User: The target is a DUF402 domain-containing protein from Thermoactinomycetaceae, or possibly one domain of it: MQLQSGEIVRIESYKHGKKIHRIWKESVILKHGEPLILANYNAQVVERDGKEWIFPGLSIVHFSSQQWFHTVLLYDEQFRLKNYYCNIASPYQFVDGRPKTLTYIDYDLDLIVEPDLGYRWVDEDEFRENSVRYRYPAGVIEQVKLARRQLVEAIHQREEPFTRDFAQTWYHQYLSLKTEYR

The starting design is a 72-residue minibinder: RRSRARERAREQLERIMSDPDFRDLSKDEQRDVLSRLRNIIDRFLDKDGDGSISYSELRLFFYAVRFERRRQ

Predicted complex (target, then binder):
């Protein structure tokens, strides 16, 4: 499957039982390949109850094709990095179509990271409950454990996307794309 | 039943109230944000019996509400 910078894609997150969790209707590719970097601006979001809303402002998402996490950079109203939200999730897949759709399985856990790289895990209770509800296989449990360690190590080592310049660099890439037609 | 889901939502809201971004708001702003978040919670909990909201979900709504207020 061939991807291009500036291409609009749809994002669908699922829970393990193949139940839709959340949809971002239109995201723009800033960088294809590895890593995959997307941007959302005033994103049209569909929640699991079918209701739509606008998530305000800019967010940039960093995906690895191999890792069981991805990182959302949330920018404030002045386009400064406000937080990272790191979601423990399966590696993404693309489904061909118009638009092409990126899919992943959300495995409940999130790591909230401040600009100074202080962090905290949240929703551990949701993970415990869903592991029983959906009967997570041992392989999934092991991947989640590995992803938790890898994510914390990436923060401690200041690996991408937690490098000092990543948020500003990709904000400028977003602006460059916005001033070009598509 | 919805009582467990509402208790969890109350706990998540209390965690929002402890967030520095919330505590930096004025008392009037805090009341407005809490009112808006409670309405969102009610929307999610009025659908089915096992509907609940995670902390990360509620925090993203909080972020959105706060974003809109700061933009104005």
């Amino acid at each position: 499957m061939q991807l291009q910078s500036g291409e609009i894609v749809r994002i669908e997150s699922y829970k393990h039982g193949k139940k839709i969790h959340r949809i971002w209707k239109e995201s723009v590719i800033l960088k294809h390949g590895e890593p995959l970097i997307l941007a959302n601006y005033n994103a049209q979001v569909v929640e699991r109850d079918g209701k739509e809303w606008i998530f305000p402002g800019l967010s940039i998402v960093h995906f690895s094709s191999q890792q069981w996490f991805h990182t959302v950079l949330l920018y404030d109203e002045q386009f400064r990095l406000k937080n990272y939200y790191c979601n423990i999730a399966s590696p993404y897949q693309f489904v061909d179509g118009r638009p092409k759709t990126l899919t992943y399985i959300d495995y409940d856990l999130d790591l909230i990271v401040e600009p100074d790289l202080g962090y905290r895990w949240v929703d551990e209770d949701e993970f415990r409950e869903n592991s029983v509800r959906y009967r997570y296989p041992a392989g999934v449990i092991e991947q989640v454990k590995l992803a938790r360690r890898q994510l914390v190590e990436a923060i401690h080592q200041r690996e991408e996307p937690f490098t000092r310049d990543f948020a500003q660099t990709w904000y400028h890439q977003y602006l460059s794309l916005k001033t070009e037609y598509r | 039943r919805r009582s467990r889901a509402r208790e969890r939502a109350r706990e998540q809201l209390e965690r929002i109230m402890s967030d520095p971004d919330f505590r930096d708001l004025s008392k009037d702003e805090q009341r407005d944000v809490l009112s808006r978040l409670r309405n969102i919670i009610d929307r999610f909990l009025d659908k089915d019996g096992d509907g609940s909201i995670s902390y990360s979900e509620l925090r993203l709504f909080f972020y959105a509400v706060r974003f809109e207020r700061r933009r104005q």

Where do they meet?

Advisor: The binder's fourth helix lies across a largely hydrophobic surface that includes target Trp53, Phe55, Pro56, Leu74, Tyr85 and Ile112. Its third helix meets a charged stretch, target Glu47 to Lys51. All structures and outcomes here are computed, with a predicted interface score deciding each comparison rather than an assay. Each round's substitutions are made on the reference, the best binder so far.

User: What comes of glycine in place of Gln12, histidine in place of Phe44 and phenylalanine in place of Ile53?

Advisor: Predicted affinity falls sharply. The binder sits differently: Phe44 rests on target Glu47 and Arg48, whereas His44 lies against target Lys51, Glu52 and Trp53. Phe53 also reaches target Lys51. Glycine may weaken the first helix, but the three effects cannot be separated.

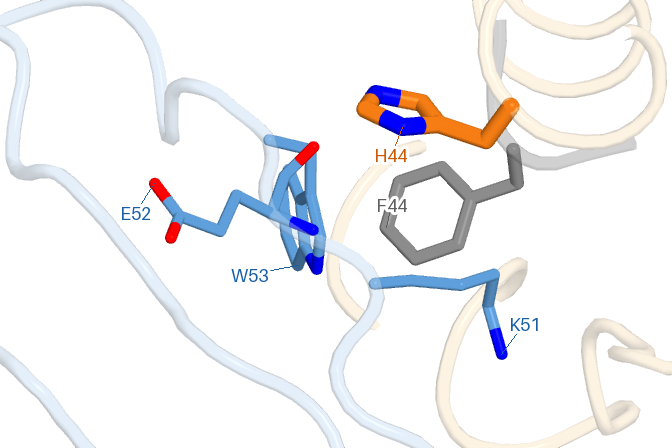
Histidine in place of Phe44, with the old side chain gray, the new one orange and target Lys51, Glu52 and Trp53 blue. Each close-up shows one of several predicted models, with close polar atoms joined by dashes; only those that persist from model to model count as bonds in the text.

User: And serine in place of Arg59, isoleucine in place of Leu60, glycine in place of Ala64 and tryptophan in place of Arg66?

Advisor: This variant is far inferior by the score. It has no reliable placement, so its contacts are unknown. In the reference, Arg59 and Leu60 together cover target Phe55, Tyr85 and Ile112, packing that these substitutions plausibly disrupt.

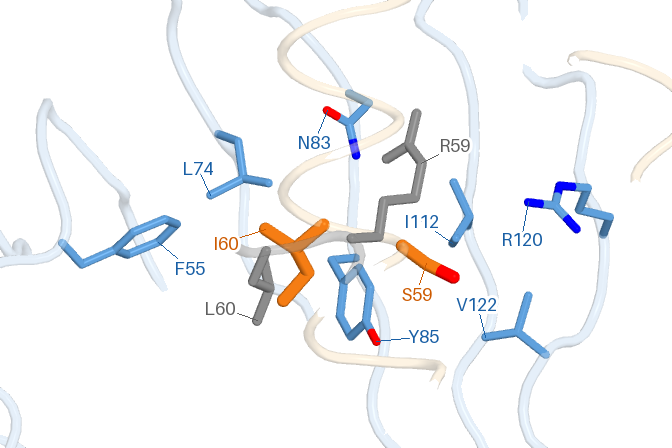
Isoleucine in place of Leu60 and serine in place of Arg59, with target Phe55, Tyr85 and Ile112.

User: What about leucine in place of Phe44, phenylalanine in place of Lys47 and alanine in place of Ile53?

Advisor: The predicted effect is neutral, and the reference stays. Leu44 and Phe47 both lean on target Arg48 and Asp49, close to their predecessors' contacts, while position 53 remains peripheral. This edge seems to tolerate some variety.

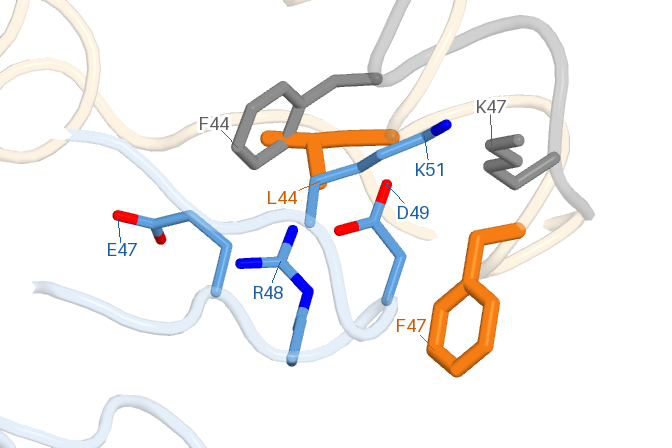
Leucine in place of Phe44 and phenylalanine in place of Lys47, with target Glu47, Arg48 and Asp49.

User: Isoleucine in place of Ser54, glutamine in place of Leu60 and phenylalanine in place of Ala64?

Advisor: The design underperforms badly in silico. No dependable complex emerges. Glutamine would bring a polar amide to the rings of target Phe55 and Tyr85, and phenylalanine may crowd target Trp53 and Pro56, where alanine fits.

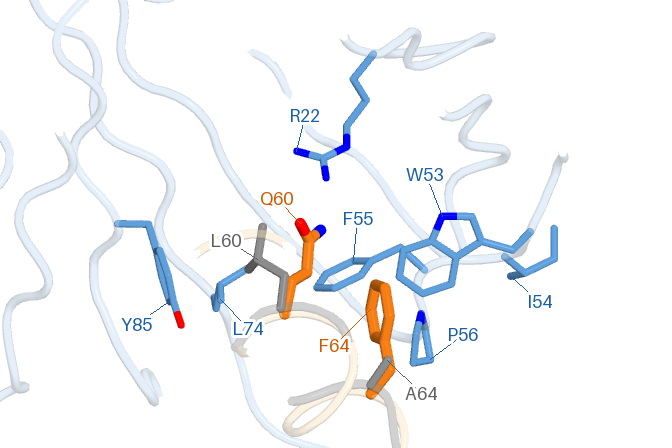
Glutamine in place of Leu60 and phenylalanine in place of Ala64, with target Trp53, Phe55, Pro56 and Tyr85.

User: How about methionine in place of Arg15, arginine in place of Lys47 and tryptophan in place of Ala64?

Advisor: The predicted effect is strongly negative. Trp64 touches target Trp53 and Ile54 but loses alanine's contact with target Pro56. Salt bridges to target Arg48 and Arg120 disappear, though one forms to target Arg22. The bulky ring may disturb how the helix sits.

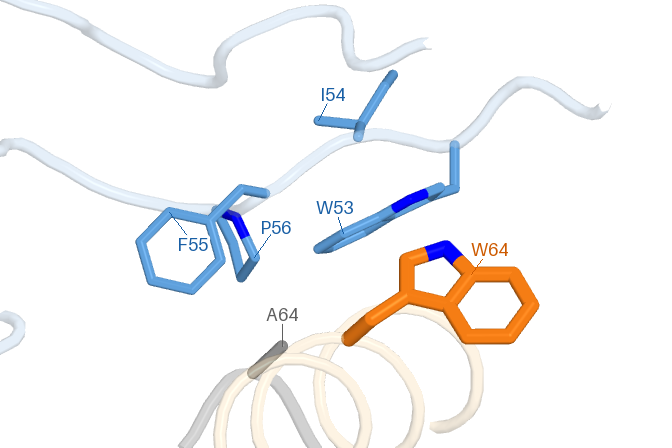
Tryptophan in place of Ala64, with target Trp53, Ile54 and Pro56.

User: Aspartate in place of Arg43, phenylalanine in place of Arg59, histidine in place of Phe61 and tyrosine in place of Phe67?

Advisor: Predicted affinity rises, and this becomes the reference. Position 43 switches its salt bridge from target Asp49 to Lys51. Phe59 gives up arginine's hydrogen bonds but still covers target Tyr85 and Ile112, without a positive charge beside target Arg120. His61 keeps the contact with target Trp53, and Tyr67 keeps phenylalanine's partners. Reduced repulsion may help, though no substitution is tested alone.

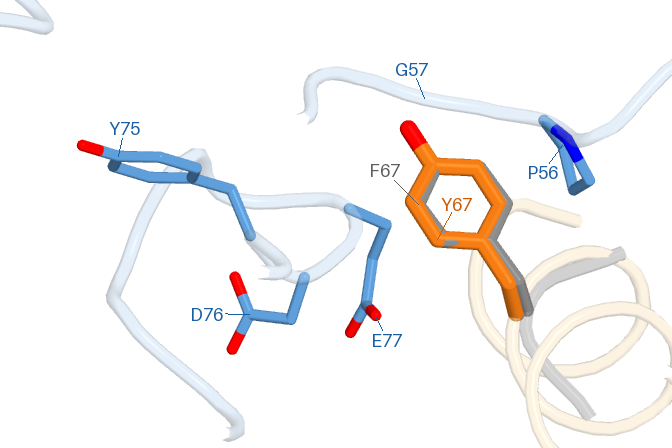
Tyrosine in place of Phe67, with target Pro56, Gly57, Asp76 and Glu77.

User: What happens with asparagine in place of Asp43, isoleucine in place of Ser56 and asparagine in place of Ala64?

Advisor: By the score, it is greatly inferior. The binder's position becomes uncertain. Ser56 hydrogen-bonds to target Tyr85, Asp110 and Asp123, which isoleucine's side chain cannot do, and Asn43 lacks the charge that pairs with target Lys51.

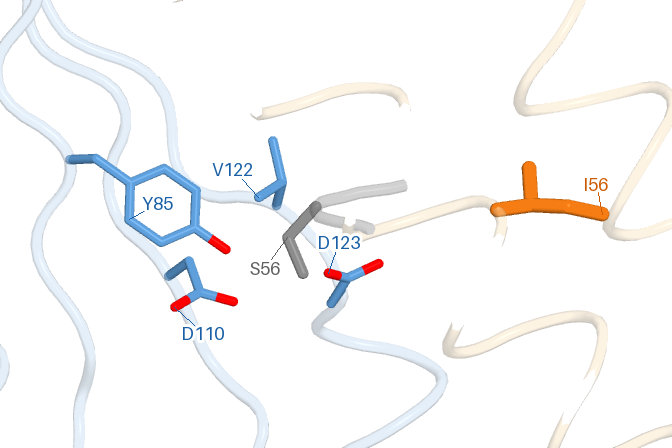
Isoleucine in place of Ser56, with target Tyr85, Asp110 and Asp123.

User: Proline in place of Ser52, serine in place of Tyr55, aspartate in place of Phe59 and asparagine in place of Leu60?

Advisor: Predicted affinity falls steeply. The binder cannot be placed with confidence. Three side chains that together cover target Phe55, Tyr85, Ile112 and Val122 become small or polar, probably removing much of the hydrophobic interface.

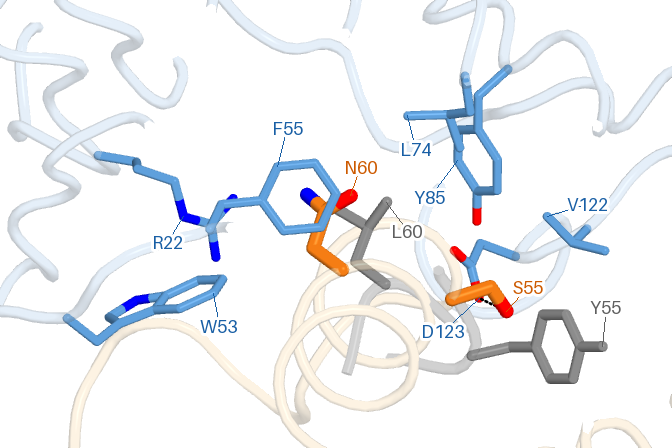
Serine in place of Tyr55 and asparagine in place of Leu60, with target Phe55, Tyr85 and Val122.

User: And arginine in place of Lys47, glutamate in place of Asp48 and arginine in place of Gly51?

Advisor: This outperforms the reference in silico and replaces it. Arg47 forms a salt bridge with target Asp49, which lysine merely touches, and Glu48 keeps the bridge to target Arg48 while adding packing. These gains may outweigh new like-charge pairings, including Arg51 near target Arg22 and Arg48.

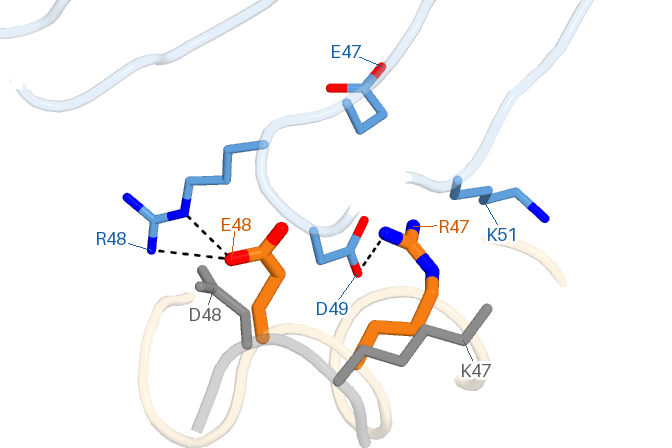
Arginine in place of Lys47 and glutamate in place of Asp48, with target Arg48, Asp49 and Lys51.

User: Lysine in place of Arg8, methionine in place of Glu57 and alanine in place of Arg71?

Advisor: Predicted affinity holds about level, so none is kept. Lys8 preserves the salt bridge to target Glu129. Met57 loses one to target Arg22 but replaces repulsion from target Glu47 with packing, perhaps an even trade.

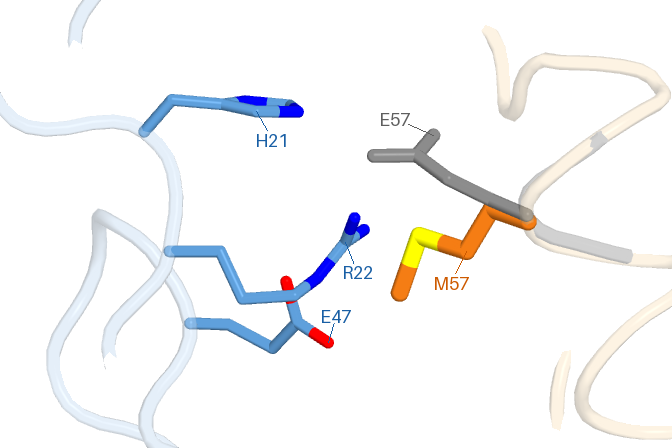
Methionine in place of Glu57, with target His21, Arg22 and Glu47.

User: What of glutamate in place of Arg15, asparagine in place of Asp19, aspartate in place of Glu48 and tyrosine in place of Ala64?

Advisor: This round's predicted effect is heavily negative. There is no trustworthy arrangement to inspect. Asn19 cannot keep the salt bridge to target Arg120, and tyrosine may be too large for alanine's spot against target Phe55 and Pro56.

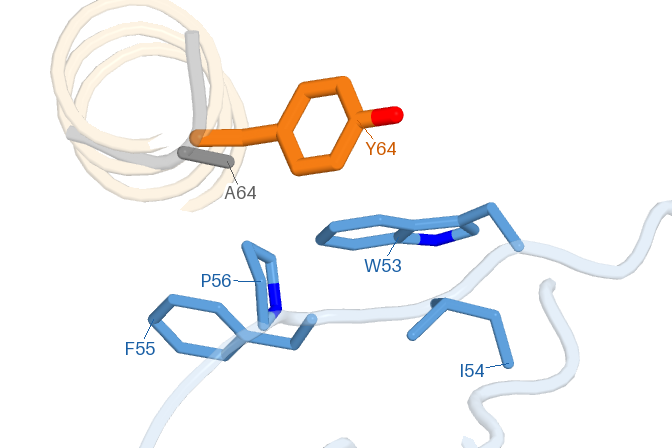
Tyrosine in place of Ala64, with target Trp53, Phe55 and Pro56.

User: Isoleucine in place of Leu60, glutamate in place of Tyr63, proline in place of Glu68 and asparagine in place of Arg70?

Advisor: In silico, it underperforms by a wide margin. Ile60 retains leucine's partners, but Glu63 loses target Leu74 and the hydrogen bond to target Tyr75's backbone. Asn70 drops the salt bridge to target Glu77, and proline may distort the helix.

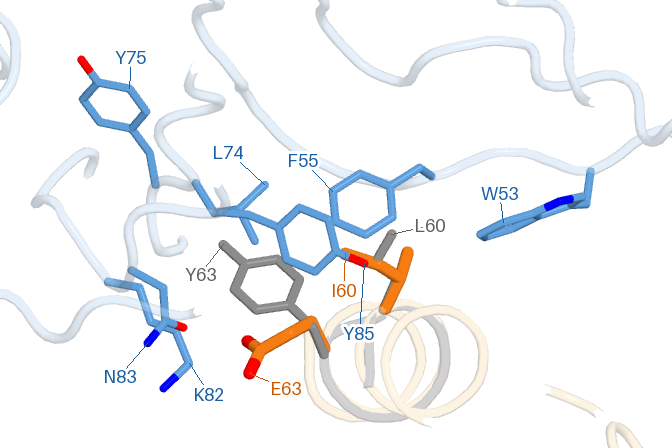
Glutamate in place of Tyr63 and isoleucine in place of Leu60, with target Phe55, Leu74, Tyr75 and Tyr85.

User: Phenylalanine in place of both Arg8 and Leu60, with lysine in place of both Tyr63 and Arg70?

Advisor: It is comparable by the score, leaving the reference unchanged. Phe60 adds a contact with target Leu74, while Lys63 still lies on target Phe55 and hydrogen-bonds to target Asn83. That may offset the lost salt bridges to target Glu77 and Glu129.

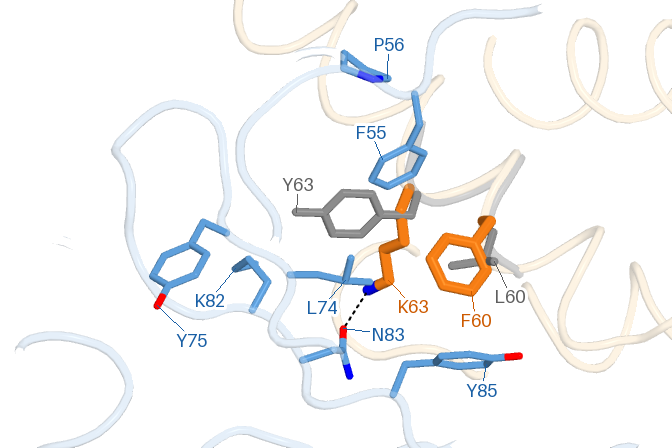
Lysine in place of Tyr63 and phenylalanine in place of Leu60, with target Phe55, Leu74 and Asn83.

User: How about aspartate in place of both Arg8 and Ser54, valine in place of Ala64 and phenylalanine in place of Tyr67?

Advisor: Predicted affinity falls a long way. Asp8 loses the bridge to target Glu129, and Asp54 puts negative charge against target Asp123 and Glu126. Val64 touches target Trp53 and Pro56, though its branching suits helices poorly. Phe67 keeps tyrosine's contacts, making it a less likely cause.

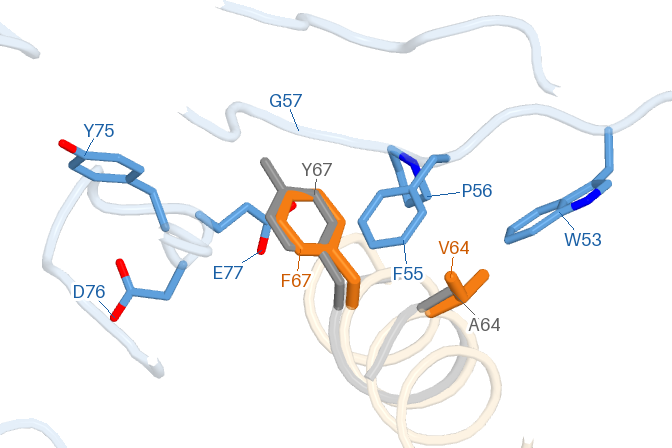
Phenylalanine in place of Tyr67 and valine in place of Ala64, with target Trp53, Pro56 and Glu77.

User: Arginine in place of Glu11, glutamate in place of Asp32 and asparagine in place of Glu68?

Advisor: The result is inferior by the score. Positions 11 and 32 make no lasting target contact before or after. Asn68 loses glutamate's packing against target Pro56, and binder Arg70 lets go of target Glu77, so the cost may arise at this end of the helix.

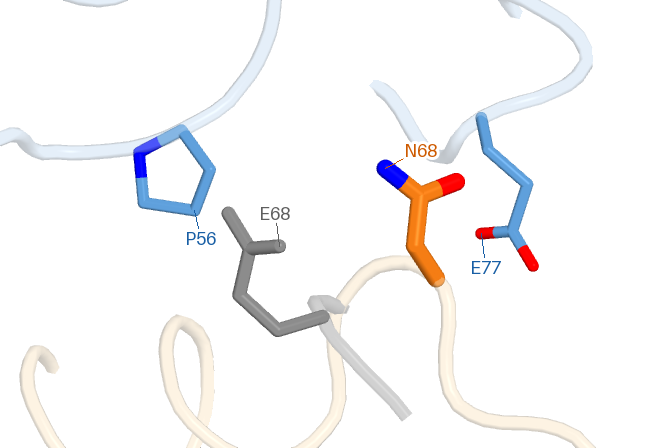
Asparagine in place of Glu68, with target Pro56 and Glu77.

User: And asparagine in place of Arg51, lysine in place of Tyr55 and serine in place of Glu68?

Advisor: The predicted effect is large and negative. The binder shifts, with Lys55 pairing with target Asp125 and abandoning tyrosine's contacts with target Ile112, Arg120 and Val122. Ser68 leaves target Pro56. New salt bridges apparently do not make up for these losses.

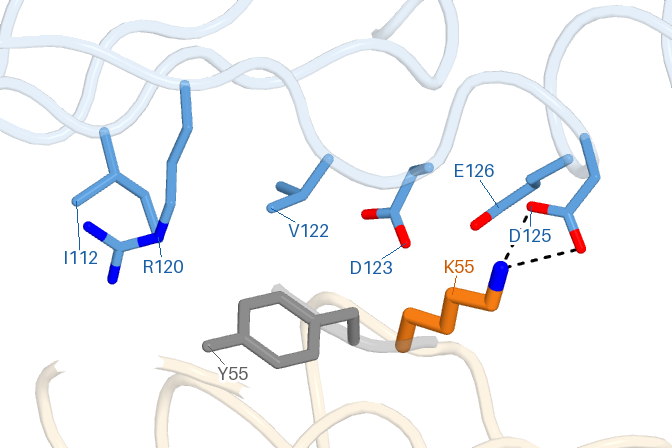
Lysine in place of Tyr55, with target Ile112, Arg120, Val122 and Asp125.

User: Histidine in place of Arg51, phenylalanine in place of Tyr63 and glutamine in place of Arg66?

Advisor: Predicted affinity is essentially unchanged, and the reference stands. Phe63 keeps tyrosine's packing without the hydrogen bond to target Tyr75, suggesting that the hydroxyl is dispensable. Removing both arginines from positively charged surroundings brings no evident net gain.

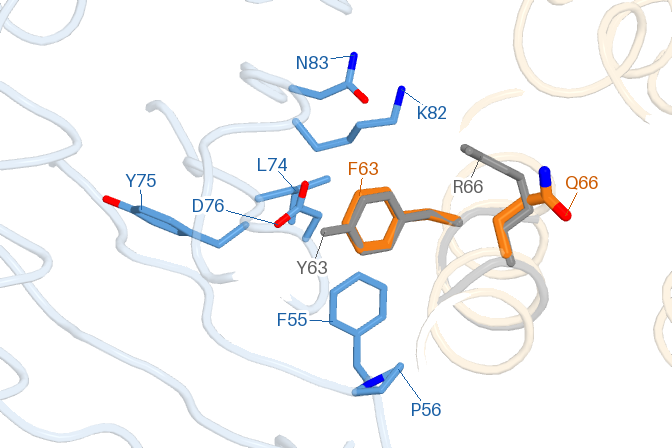
Phenylalanine in place of Tyr63 and glutamine in place of Arg66, with target Phe55, Leu74, Tyr75 and Lys82.

User: What about glycine in place of Asp43, tryptophan in place of Arg47 and methionine in place of both Glu48 and Phe59?

Advisor: This variant severely underperforms in silico. The third helix still touches target Arg48, Asp49 and Lys51 but loses its salt bridges to them. Met59 retains target Ile112 and loses target Tyr85. Either loss could contribute.

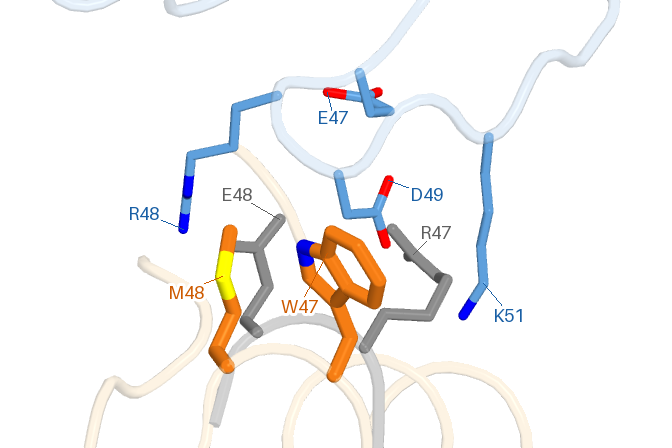
Tryptophan in place of Arg47 and methionine in place of Glu48, with target Arg48, Asp49 and Lys51.

User: Which design is best overall?

Advisor: The ninth round's design, superior to the start by the score, carries Asp43, Arg47, Glu48, Arg51, Phe59, His61 and Tyr67: RRSRARERAREQLERIMSDPDFRDLSKDEQRDVLSRLRNIIDDFLDREGDRSISYSELFLHFYAVRYERRRQ

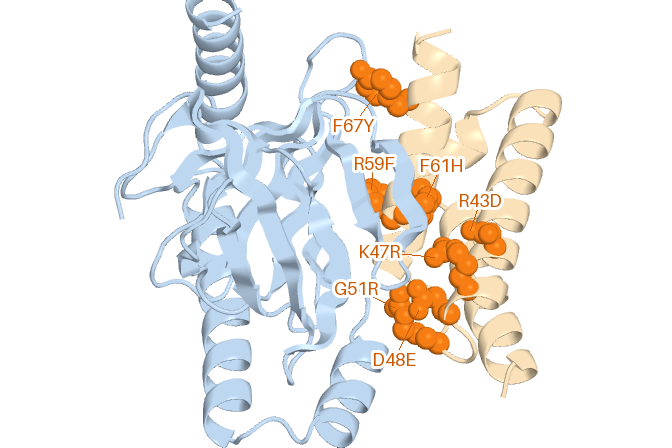
The final complex, with the target pale blue, the binder pale orange and side chains that differ from the start as orange spheres.

User: So what does this target want from a binder?

Advisor: The substitutions come in groups, so lessons about single positions are inferences. The predictions favor a fourth helix with a largely hydrophobic face: Tyr55 on target Ile112 and Val122, Phe59 on target Tyr85 and Ile112, leucine or phenylalanine at 60 on target Phe55, and an aromatic ring at 67 by target Pro56. Between them, they favor small, hydrogen-bonding Ser56 and compact Ala64. Binder position 63 accepts tyrosine, phenylalanine or, alongside Phe60, lysine.

At the rim, they favor complementary charges, with binder Asp43, Arg47 and Glu48 facing target Lys51, Asp49 and Arg48, respectively. Binder Glu68 also appears worth keeping against target Pro56.

The predictions argue against small polar residues at binder positions 59 and 60, an acid at 54, and stripping the third helix of its salt bridges. Replacing Ala64 looks especially risky, since every round that does so is far inferior by the score.